# A nanobody against the helical face of a DUF4398 protein

An arginine stands out among the aspartates and glutamates on one helical face of the DUF4398 domain-containing protein from Halorientalis persicus. The nanobody studied here meets it with its CDR3 loop. Every structure and binding effect described is computed, and none is measured.

Target sequence: MVGVAGCSGDVSQEDDIQDSDGDGVIDSEDYAPSDPEVQKKSDVQSGGGSSSQEVNTPTEADTPTEVDTPTEKPNNTQLAEQAAAAYEKGLNDSNSADETGDRAVNFFESDDYIAAAEQYEEAADVAMNAKNHFSSAADFADETSNKQGAVNLAEEASRRSELASQIASESAKWSRDAKKYGENSDEVDEHRQRVEDLQTRAENYDIGTLNEFKIALGIT

Starting nanobody: QVQLVESGGGLVQAGGTLKLSCAASGSTRPFISMAWYRQAPGKQRELVASITLYGSTKYADSVKGRFTISKDNAENTLYLRMNSLKPEDTAVYYCKAAQYLFGVLRDYWGQGTQVTVSS

Co-folded model of the target and the binder:
């Protein structure tokens, strides 16, 4: 990653000194802290499939011979499985956002600032989807009996993903302002500082693996 | 776990040539940006050359025309061909790669390989 400093921005753009900070990559990019970028609302469950839609109609459980008192409320096993599925979707989106961010860096290092910004905007949207999936995982986990550890893991991942979205949004603004005002402009410097702050905050939260989350849920 | 392993250093006479290699492993996706840095005794670490996944390169002024950075994406290996070596090129050479991890851009460094250029 060239000249775009993930750190303090002492990088001379013409010299393309790779900052040893975040490695000379652009991680201090545009970010709009106030943007509710994506709609949100956890679709994580709804992405599950059409059959769940239909189910609301035929709640009349079939009448097997067994005693069967179907209820619409998911039991603890179903909730844990929904939590794990939501967490997995969050991980998939988080990884996809990272891949998109890497492409944004490549465009920025090639002086294609508009393509970089477009990739960062996409990364921000995908990271927000990850945040929403992790939040849904926390909600499903919270409805199971006494799985506060799983709730905490998913909430931490949700926080990290929200900050990832904010970092990407600011990185996009950084990229557009680099095109408009130049990489050494005061406008770019402000974005760099915001990204540095956001990254420091993001390091307080981690995203655990799916296996760690399943262990915390008591399934595996 | 990402790992970068350098090789190819050694002792060479001034005017000579060396080729450094850096093998990257432990990532599920290729590194888009990789670079060589060096640190001479008593000096700060400095960028020598960098390259992106698509082949865009940059060089420090002190090595332009003498060093060539290249990358084999299939082998996930970074190279530095160093020609016309000078005693001033004596340093530990480090491979660096960068990649986003959960929204934060991370640096990964190798342990370094020594290059010594004798007069």
């Amino acid at each position: 990653m060239v000249g775009v400093a993930g750190c303090s921005g002492d990088v001379s753009q013409e010299d393309d000194i790779q900052d040893s900070d975040g490695d000379g990559v652009i991680d201090s990019e545009d970010y709009a802290p106030s943007d509710p970028e994506v709609q949100k609302k956890s679709d994580v469950q709804s992405g599950g499939g059409s059959s769940s839609q239909e189910v609301n109609t035929p709640t009349e459980a079939d009448t097997p011979t067994e005693v069967d008192t179907p209820t619409e409320k998911p039991n603890n096993t179903q909730l844990a499985e929904q939590a794990a599925a939501a967490y997995e979707k969050g991980l998939n989106d988080s990884n996809s956002a990272d891949e998109t961010g890497d492409r944004a860096v490549n465009f920025f290092e090639s002086d294609d600032y508009i393509a970089a910004a477009e990739q960062y905007e996409e990364a921000a949207d995908v990271a927000m989807n990850a945040k929403n999936h992790f939040s849904s995982a926390a909600d499903f986990a919270d409805e199971t009996s006494n799985k506060q550890g799983a709730v905490n893991l998913a909430e931490e991942a949700s926080r990290r993903s929200e900050l990832a979205s904010q970092i990407a949004s600011e990185s996009a603004k950084w990229s557009r302002d680099a095109k408009k005002y130049g990489e050494n402009s005061d406008e770019v410097d402000e974005h760099r500082q915001r990204v540095e702050d956001l990254q420091t905050r993001a390091e307080n939260y981690d995203i655990g693996t799916l296996n760690e989350f399943k262990i915390a849920l008591g399934i595996t | 776990q990402v790992q970068l392993v350098e090789s190819g250093g050694g002792l060479v006479q001034a005017g000579g040539t060396l080729k450094l290699s850096c093998a990257a492993s432990g990532s599920t996706r290729p590194f888009i940006s990789m670079a060589w840095y060096r640190q001479a005794p008593g000096k700060q670490r400095e960028l020598v050359a960098s390259i992106t996944l698509y082949g865009s390169t940059k060089y420090a002024d002190s090595v332009k025309g003498r060093f060539t950075i290249s990358k084999d994406n299939a082998e996930n290996t970074l190279y530095l061909r160093m020609n016309s070596l000078k005693p001033e090129d004596t340093a530990v050479y480090y491979c660096k790669a960068a990649q986003y991890l959960f929204g934060v851009l991370r640096d990964y460094w190798g342990q370094g390989t020594q290059v010594t250029v004798s007069s």

Numbering runs sequentially along each chain, without an antibody scheme. Edits always refer to the binder, and each design is made from the running best, initially the starting nanobody.

## CDR3 and the target helices

The first design is Y100F/R106L. Binder Tyr100 lies against target Asp98, Gly101, Asp102 and Val105 and hydrogen-bonds to target Tyr120. Binder Arg106 forms a salt bridge with target Glu203 but sits near the like-charged Arg160. For this variant, predicted affinity rises, and both edits are carried forward.

Phe100 keeps the ring contacts without the hydrogen bond, and Leu106 only grazes target Glu203. The binder resettles, bringing its Phe102 against target Ser94 and its Lys58 to the backbone of target Glu109. Relief of charge repulsion may outweigh the lost polar bonds, though neither edit is tested alone.

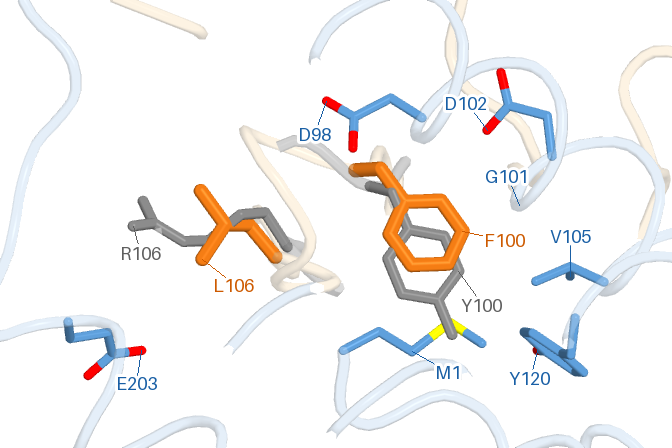
Y100F/R106L, with old side chains in gray, new ones in orange and target residues, including Asp98, Tyr120 and Glu203, in blue. These views use one predicted model apiece and draw its polar contacts as dashes; some don't hold up in repeat predictions, and the text doesn't count them.

F100A/V104I changes that ring, along with binder Val104, which touches target Gln199. Benchmarked against the running best, it ranks far lower for predicted binding. No reliable binding arrangement emerges. Losing the ring's broad surface is a plausible cause, but the larger isoleucine may contribute.

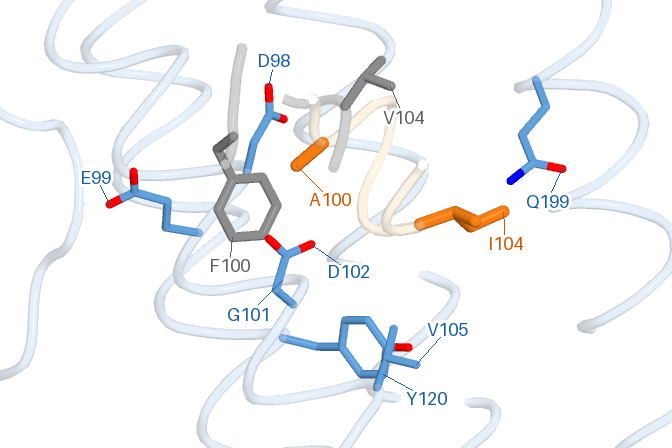
F100A/V104I with target Asp98, Asp102, Val105 and Gln199.

In K96R/F102L, binder Lys96 starts out paired with target Asp23. Binder Phe102 rests against target Ser94, Arg160 and Ile207, while its backbone bonds to Asp98 and Arg160. Once these edits are introduced, the modelled interaction weakens.

Arg96 trades the salt bridge for contact with target Val4, and binder Lys58 loses its backbone bond. Leu102 retains the backbone bonds and target Ile207 but no longer packs with Ser94 or Arg160, suggesting that it fills the space less well than a ring.

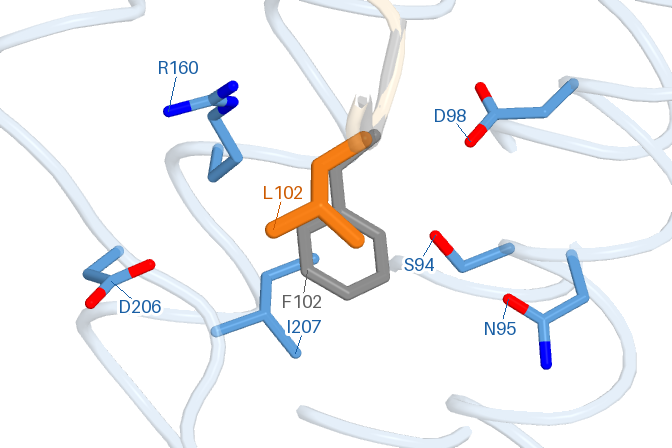
F102L with target Ser94, Asp98, Arg160 and Ile207.

## CDR1 and CDR3 together

S33I/D107E alters binder Ser33, which just brushes target Glu109, and binder Asp107, which has no lasting partner on the target. With these edits, predicted binding goes up, and this design becomes the running best.

Ile33 reaches target Cys7, Val105 and Glu109, and Glu107 meets target Met1. Binder Tyr54 gains target Asp102 and binder Val104 gains Glu203. Isoleucine probably fills space that serine leaves open, although its share cannot be separated from that of Glu107.

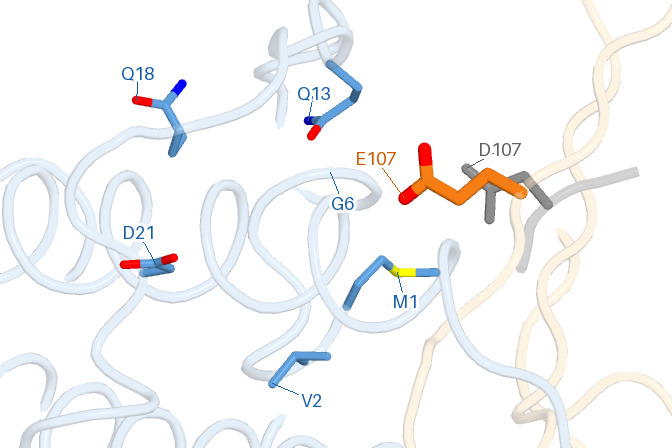
D107E with target Met1, Val2 and Gly6.

F102G/L105H replaces the binder ring beside target Ser94, Arg160 and Ile207, together with binder Leu105, which touches target Val2 and bonds through its backbone to Gln199. This variant is expected to bind less tightly than the running best.

Gly102 preserves only the backbone bonds. His105 moves to target Val4 and loses the Gln199 bond, and binder Ile33 leaves target Glu109. Backbone bonding apparently cannot make up for these combined losses.

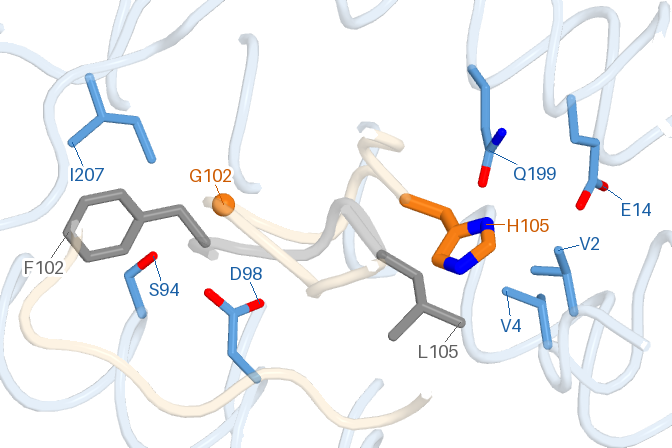
F102G/L105H with target Val4, Ser94, Gln199 and Ile207.

I33M/V104T edits binder Ile33, next to target Cys7, Val105 and Glu109, and binder Val104, next to target Arg160, Gln199 and Glu203. Predicted affinity relative to the running best falls sharply.

Met33 holds only target Cys7. Thr104 hydrogen-bonds to target Arg160 but gives up Glu203, and binder Phe102 slips off target Ser94. The new bond seems a poor exchange for close nonpolar packing.

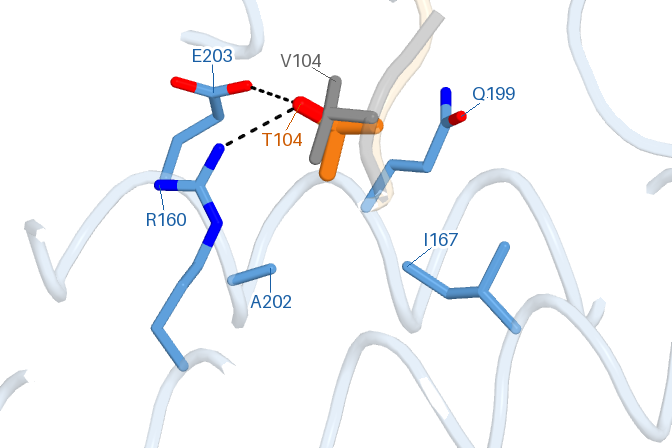
V104T with target Arg160, Gln199 and Glu203.

F102V/L105V returns to binder Phe102, by target Ser94, Arg160 and Ile207, and binder Leu105, by target Val2 and Gln199. Against the running best, it ranks far lower for computed binding.

Val102 loses target Ser94 and Val105 of the binder loses the Gln199 bond, but most contacts survive, so they explain the size of the drop poorly. Branching close to the backbone may strain the loop.

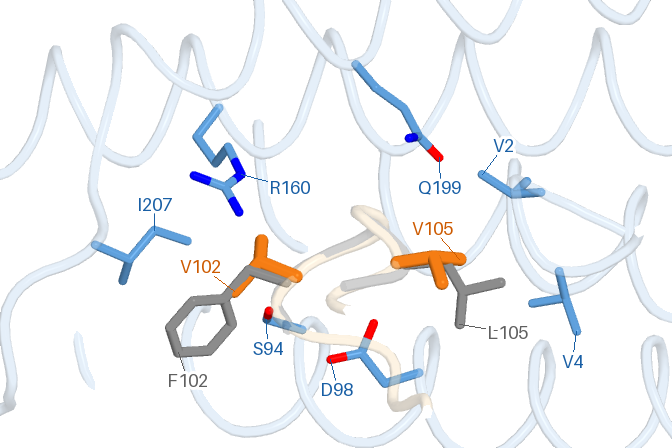
F102V/L105V with target Val2, Ser94, Arg160 and Ile207.

## CDR2 and its neighbouring loops

T52G/L105Y pairs a change at binder Thr52, which hydrogen-bonds to target Asn106 and touches Glu109, with another at binder Leu105, beside target Val2 and Gln199. Once both are introduced, the predicted interaction weakens greatly.

Gly52 scarcely reaches target Asn106, and Tyr105 keeps only the Gln199 backbone bond. Despite new polar contacts to target Asp102, binder Tyr54 loses target Asp102 and Arg103, and binder Ile33 loses Val105. Threonine may help seat the surrounding residues.

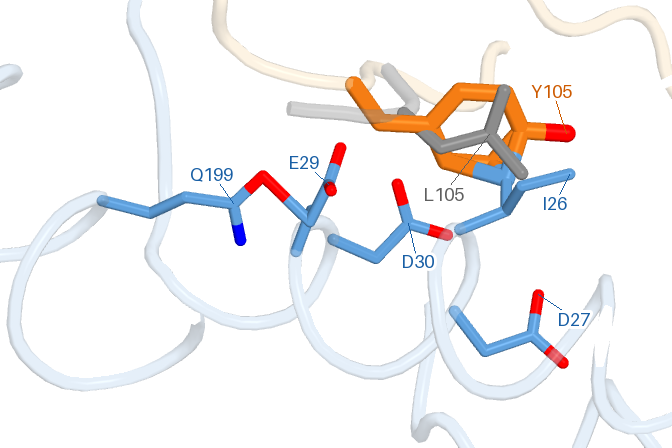
L105Y with target Ile26, Asp27 and Gln199, the old binder laid onto the new pose.

R29S/T52Q changes binder Arg29, salt-bridged to target Asp98, and again the threonine bonded to target Asn106. With this pair applied, modelled binding goes down steeply.

Ser29 finds no stable partner. Gln52 touches target Asn106 and Glu109 without the hydrogen bond, and binder Ser56 also loses its bond to Asn106. Serine cannot offset the acidic surface's charge, and glutamine is probably too long to replace threonine.

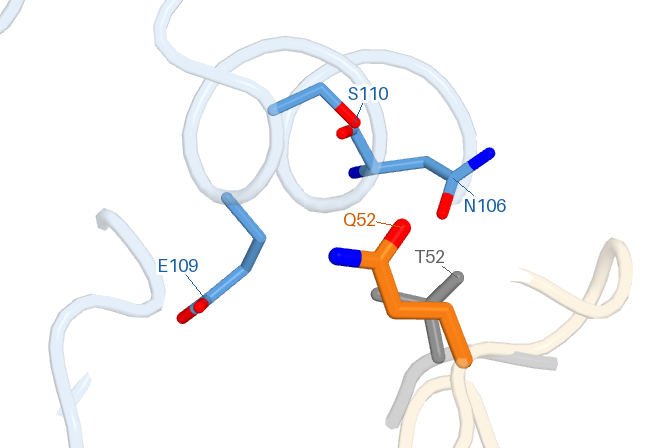
T52Q with target Asn106, Glu109 and Ser110.

## The tip of CDR3 and the face of CDR1

L101S/G103Q concerns residues that bind through their backbones, binder Leu101 to target Arg160 and binder Gly103 to target Asp98. The variant is expected to bind far less tightly than the running best.

Both bonds persist. Gln103 reaches target Ala164, while binder Val104 parts from Glu203. Placing a polar amide against a nonpolar surface may be costly.

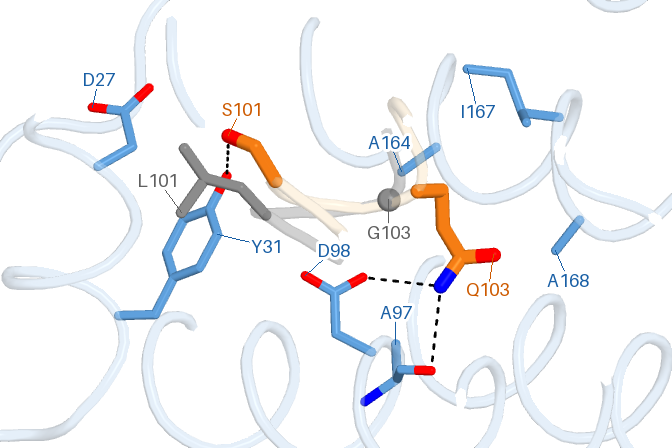
L101S/G103Q with target Ala97, Asp98, Ala164 and Ile167.

L101S/G103L edits the same backbone partners of target Arg160 and Asp98. Predicted affinity stays about level, and the running best is unchanged.

Leu103 nestles among target Ala97, Ala123 and Ala164, and binder Phe102 gains Ala97, Ala127 and Ser161, although binder Val104 again loses Glu203. Because both designs carry Ser101, the difference between them belongs to position 103. This alanine-lined patch evidently suits a hydrocarbon better than an amide.

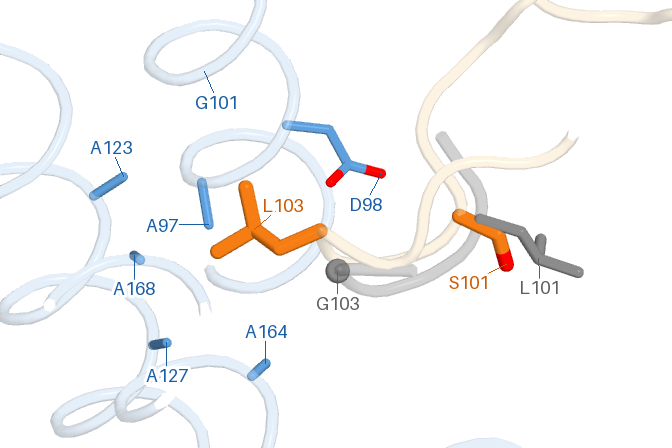
L101S/G103L with target Ala97, Ala123, Ala127 and Ala164.

I33V/V104P revisits binder Ile33, against target Cys7, Val105 and Glu109, and binder Val104, against target Arg160, Gln199 and Glu203. Benchmarked against the running best, it ranks far lower for predicted binding. The model cannot place the binder with confidence. Proline may distort CDR3, and valine shortens the reach of position 33, but the effects are not separable.

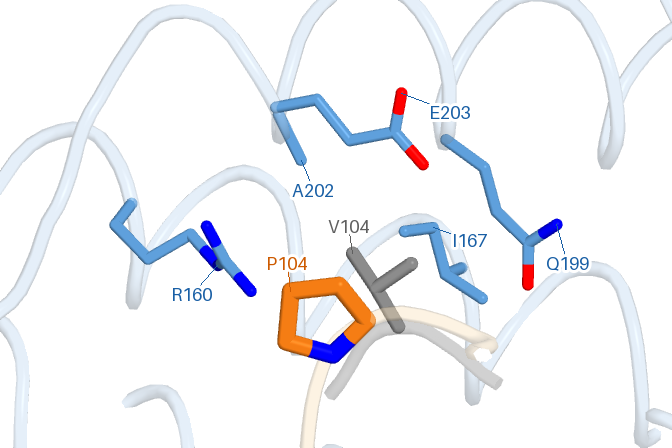
V104P with target Arg160, Gln199 and Glu203, the variant laid onto the earlier design's pose.

I32T/F102H changes binder Ile32, which touches target Asp102 and Val105, and the binder ring beside target Ser94, Arg160 and Ile207. Once these edits are introduced, the computed interaction strengthens, and both are carried forward.

Thr32 keeps its contacts and adds a hydrogen bond to target Asp102, which binder Leu53 now also touches. His102 hydrogen-bonds to target Ser94 while retaining the backbone bonds and the packing with Arg160 and Ile207. Each edit seems to supply a polar partner while preserving shape, and either could account for the gain.

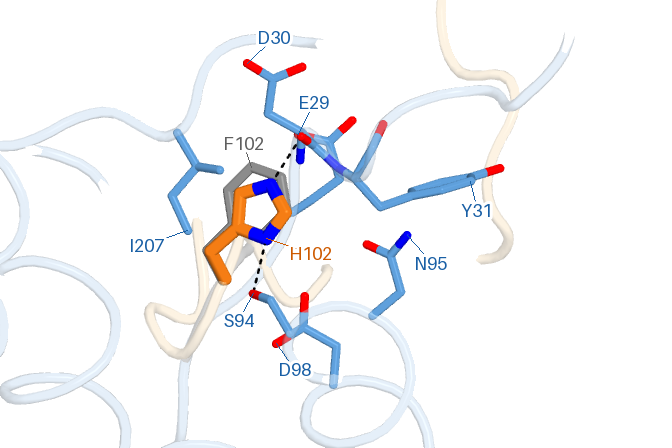
F102H with target Ser94, Asn95, Asp98 and Ile207.

## Around the target's aspartates and asparagine

R29I/T52H alters the binder arginine paired with target Asp98 and the binder threonine bonded to target Asn106. With these edits, predicted binding drops heavily.

Ile29 makes no sustained contact. His52 bonds to target Asn106 and the nearby backbone but leaves Glu109, while binder Tyr54 loses target Asp102 and binder Ser56 loses Ser110. The missing salt bridge, a bulky ring displacing its neighbours, or both could be responsible.

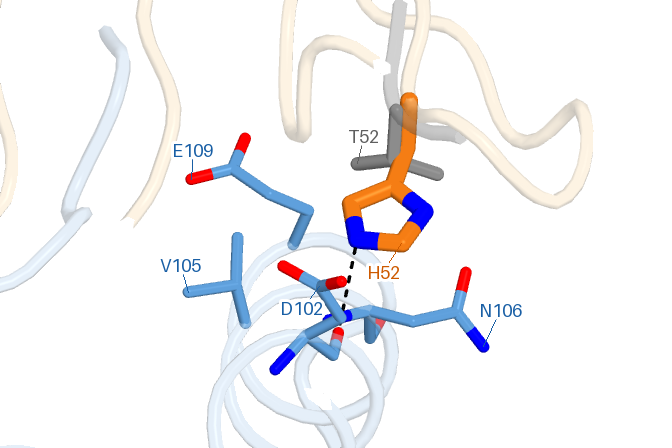
T52H with target Asp102, Val105, Asn106 and Glu109.

L53I/K96R changes binder Leu53, against target Asp102, and binder Lys96, which by now has no consistent target contact. The variant is expected to bind about as tightly as the running best, and is not adopted.

Ile53 only skims target Asp102, Arg96 meets target Cys7, and binder Leu47 gains target Gly9. These small peripheral changes may simply cancel.

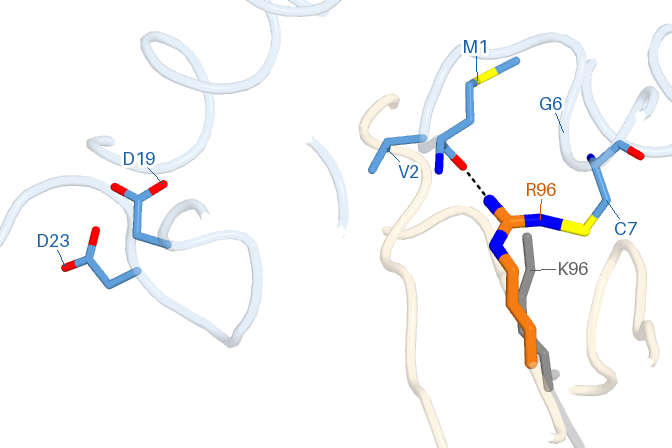
K96R with target Gly6, Cys7 and Asp23.

## What the target wants

The best design overall carries I32T/S33I/Y100F/F102H/R106L/D107E. It is predicted to bind far better than the starting nanobody, with a confidently modelled interface.

Final nanobody: QVQLVESGGGLVQAGGTLKLSCAASGSTRPFTIMAWYRQAPGKQRELVASITLYGSTKYADSVKGRFTISKDNAENTLYLRMNSLKPEDTAVYYCKAAQFLHGVLLEYWGQGTQVTVSS

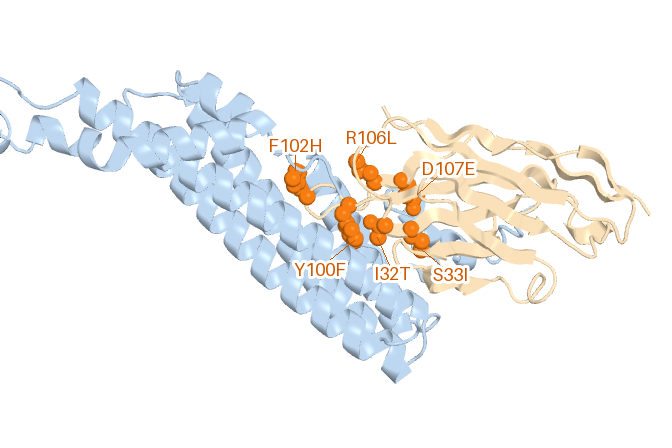
The final complex, with the target in pale blue, the binder in pale orange and side chains that differ from the start as orange spheres.

The predictions favor a CDR3 whose backbone, at binder positions 101 to 103, bonds to target Asp98 and Arg160. Around it, they favor an aromatic ring at 100 over target Gly101 and Val105, a ring at 102 that can also bond to target Ser94, valine at 104 by target Arg160 and Glu203, leucine at 105, and an uncharged residue at 106. Position 103 accepts glycine or, alongside Ser101, leucine.

In the other loops, the models favor binder Arg29 opposite target Asp98, a small hydrogen-bond donor at 32 for target Asp102, isoleucine at 33 by target Glu109, and compact Thr52 bonded to target Asn106. Binder Tyr54, Ser56 and Lys58 complete this side, the lysine pairing with target Glu109, Asp111 and Glu183. Contacts with the target's N-terminus vary between models and are a weaker guide.

Since edits come in pairs, most of these preferences are inferences. The predictions argue against removing the rings at binder positions 100 and 102, placing a polar amide at 103, replacing Val104 or Thr52, or giving up the charge of Arg29. They favor new hydrogen bonds where the surrounding packing survives.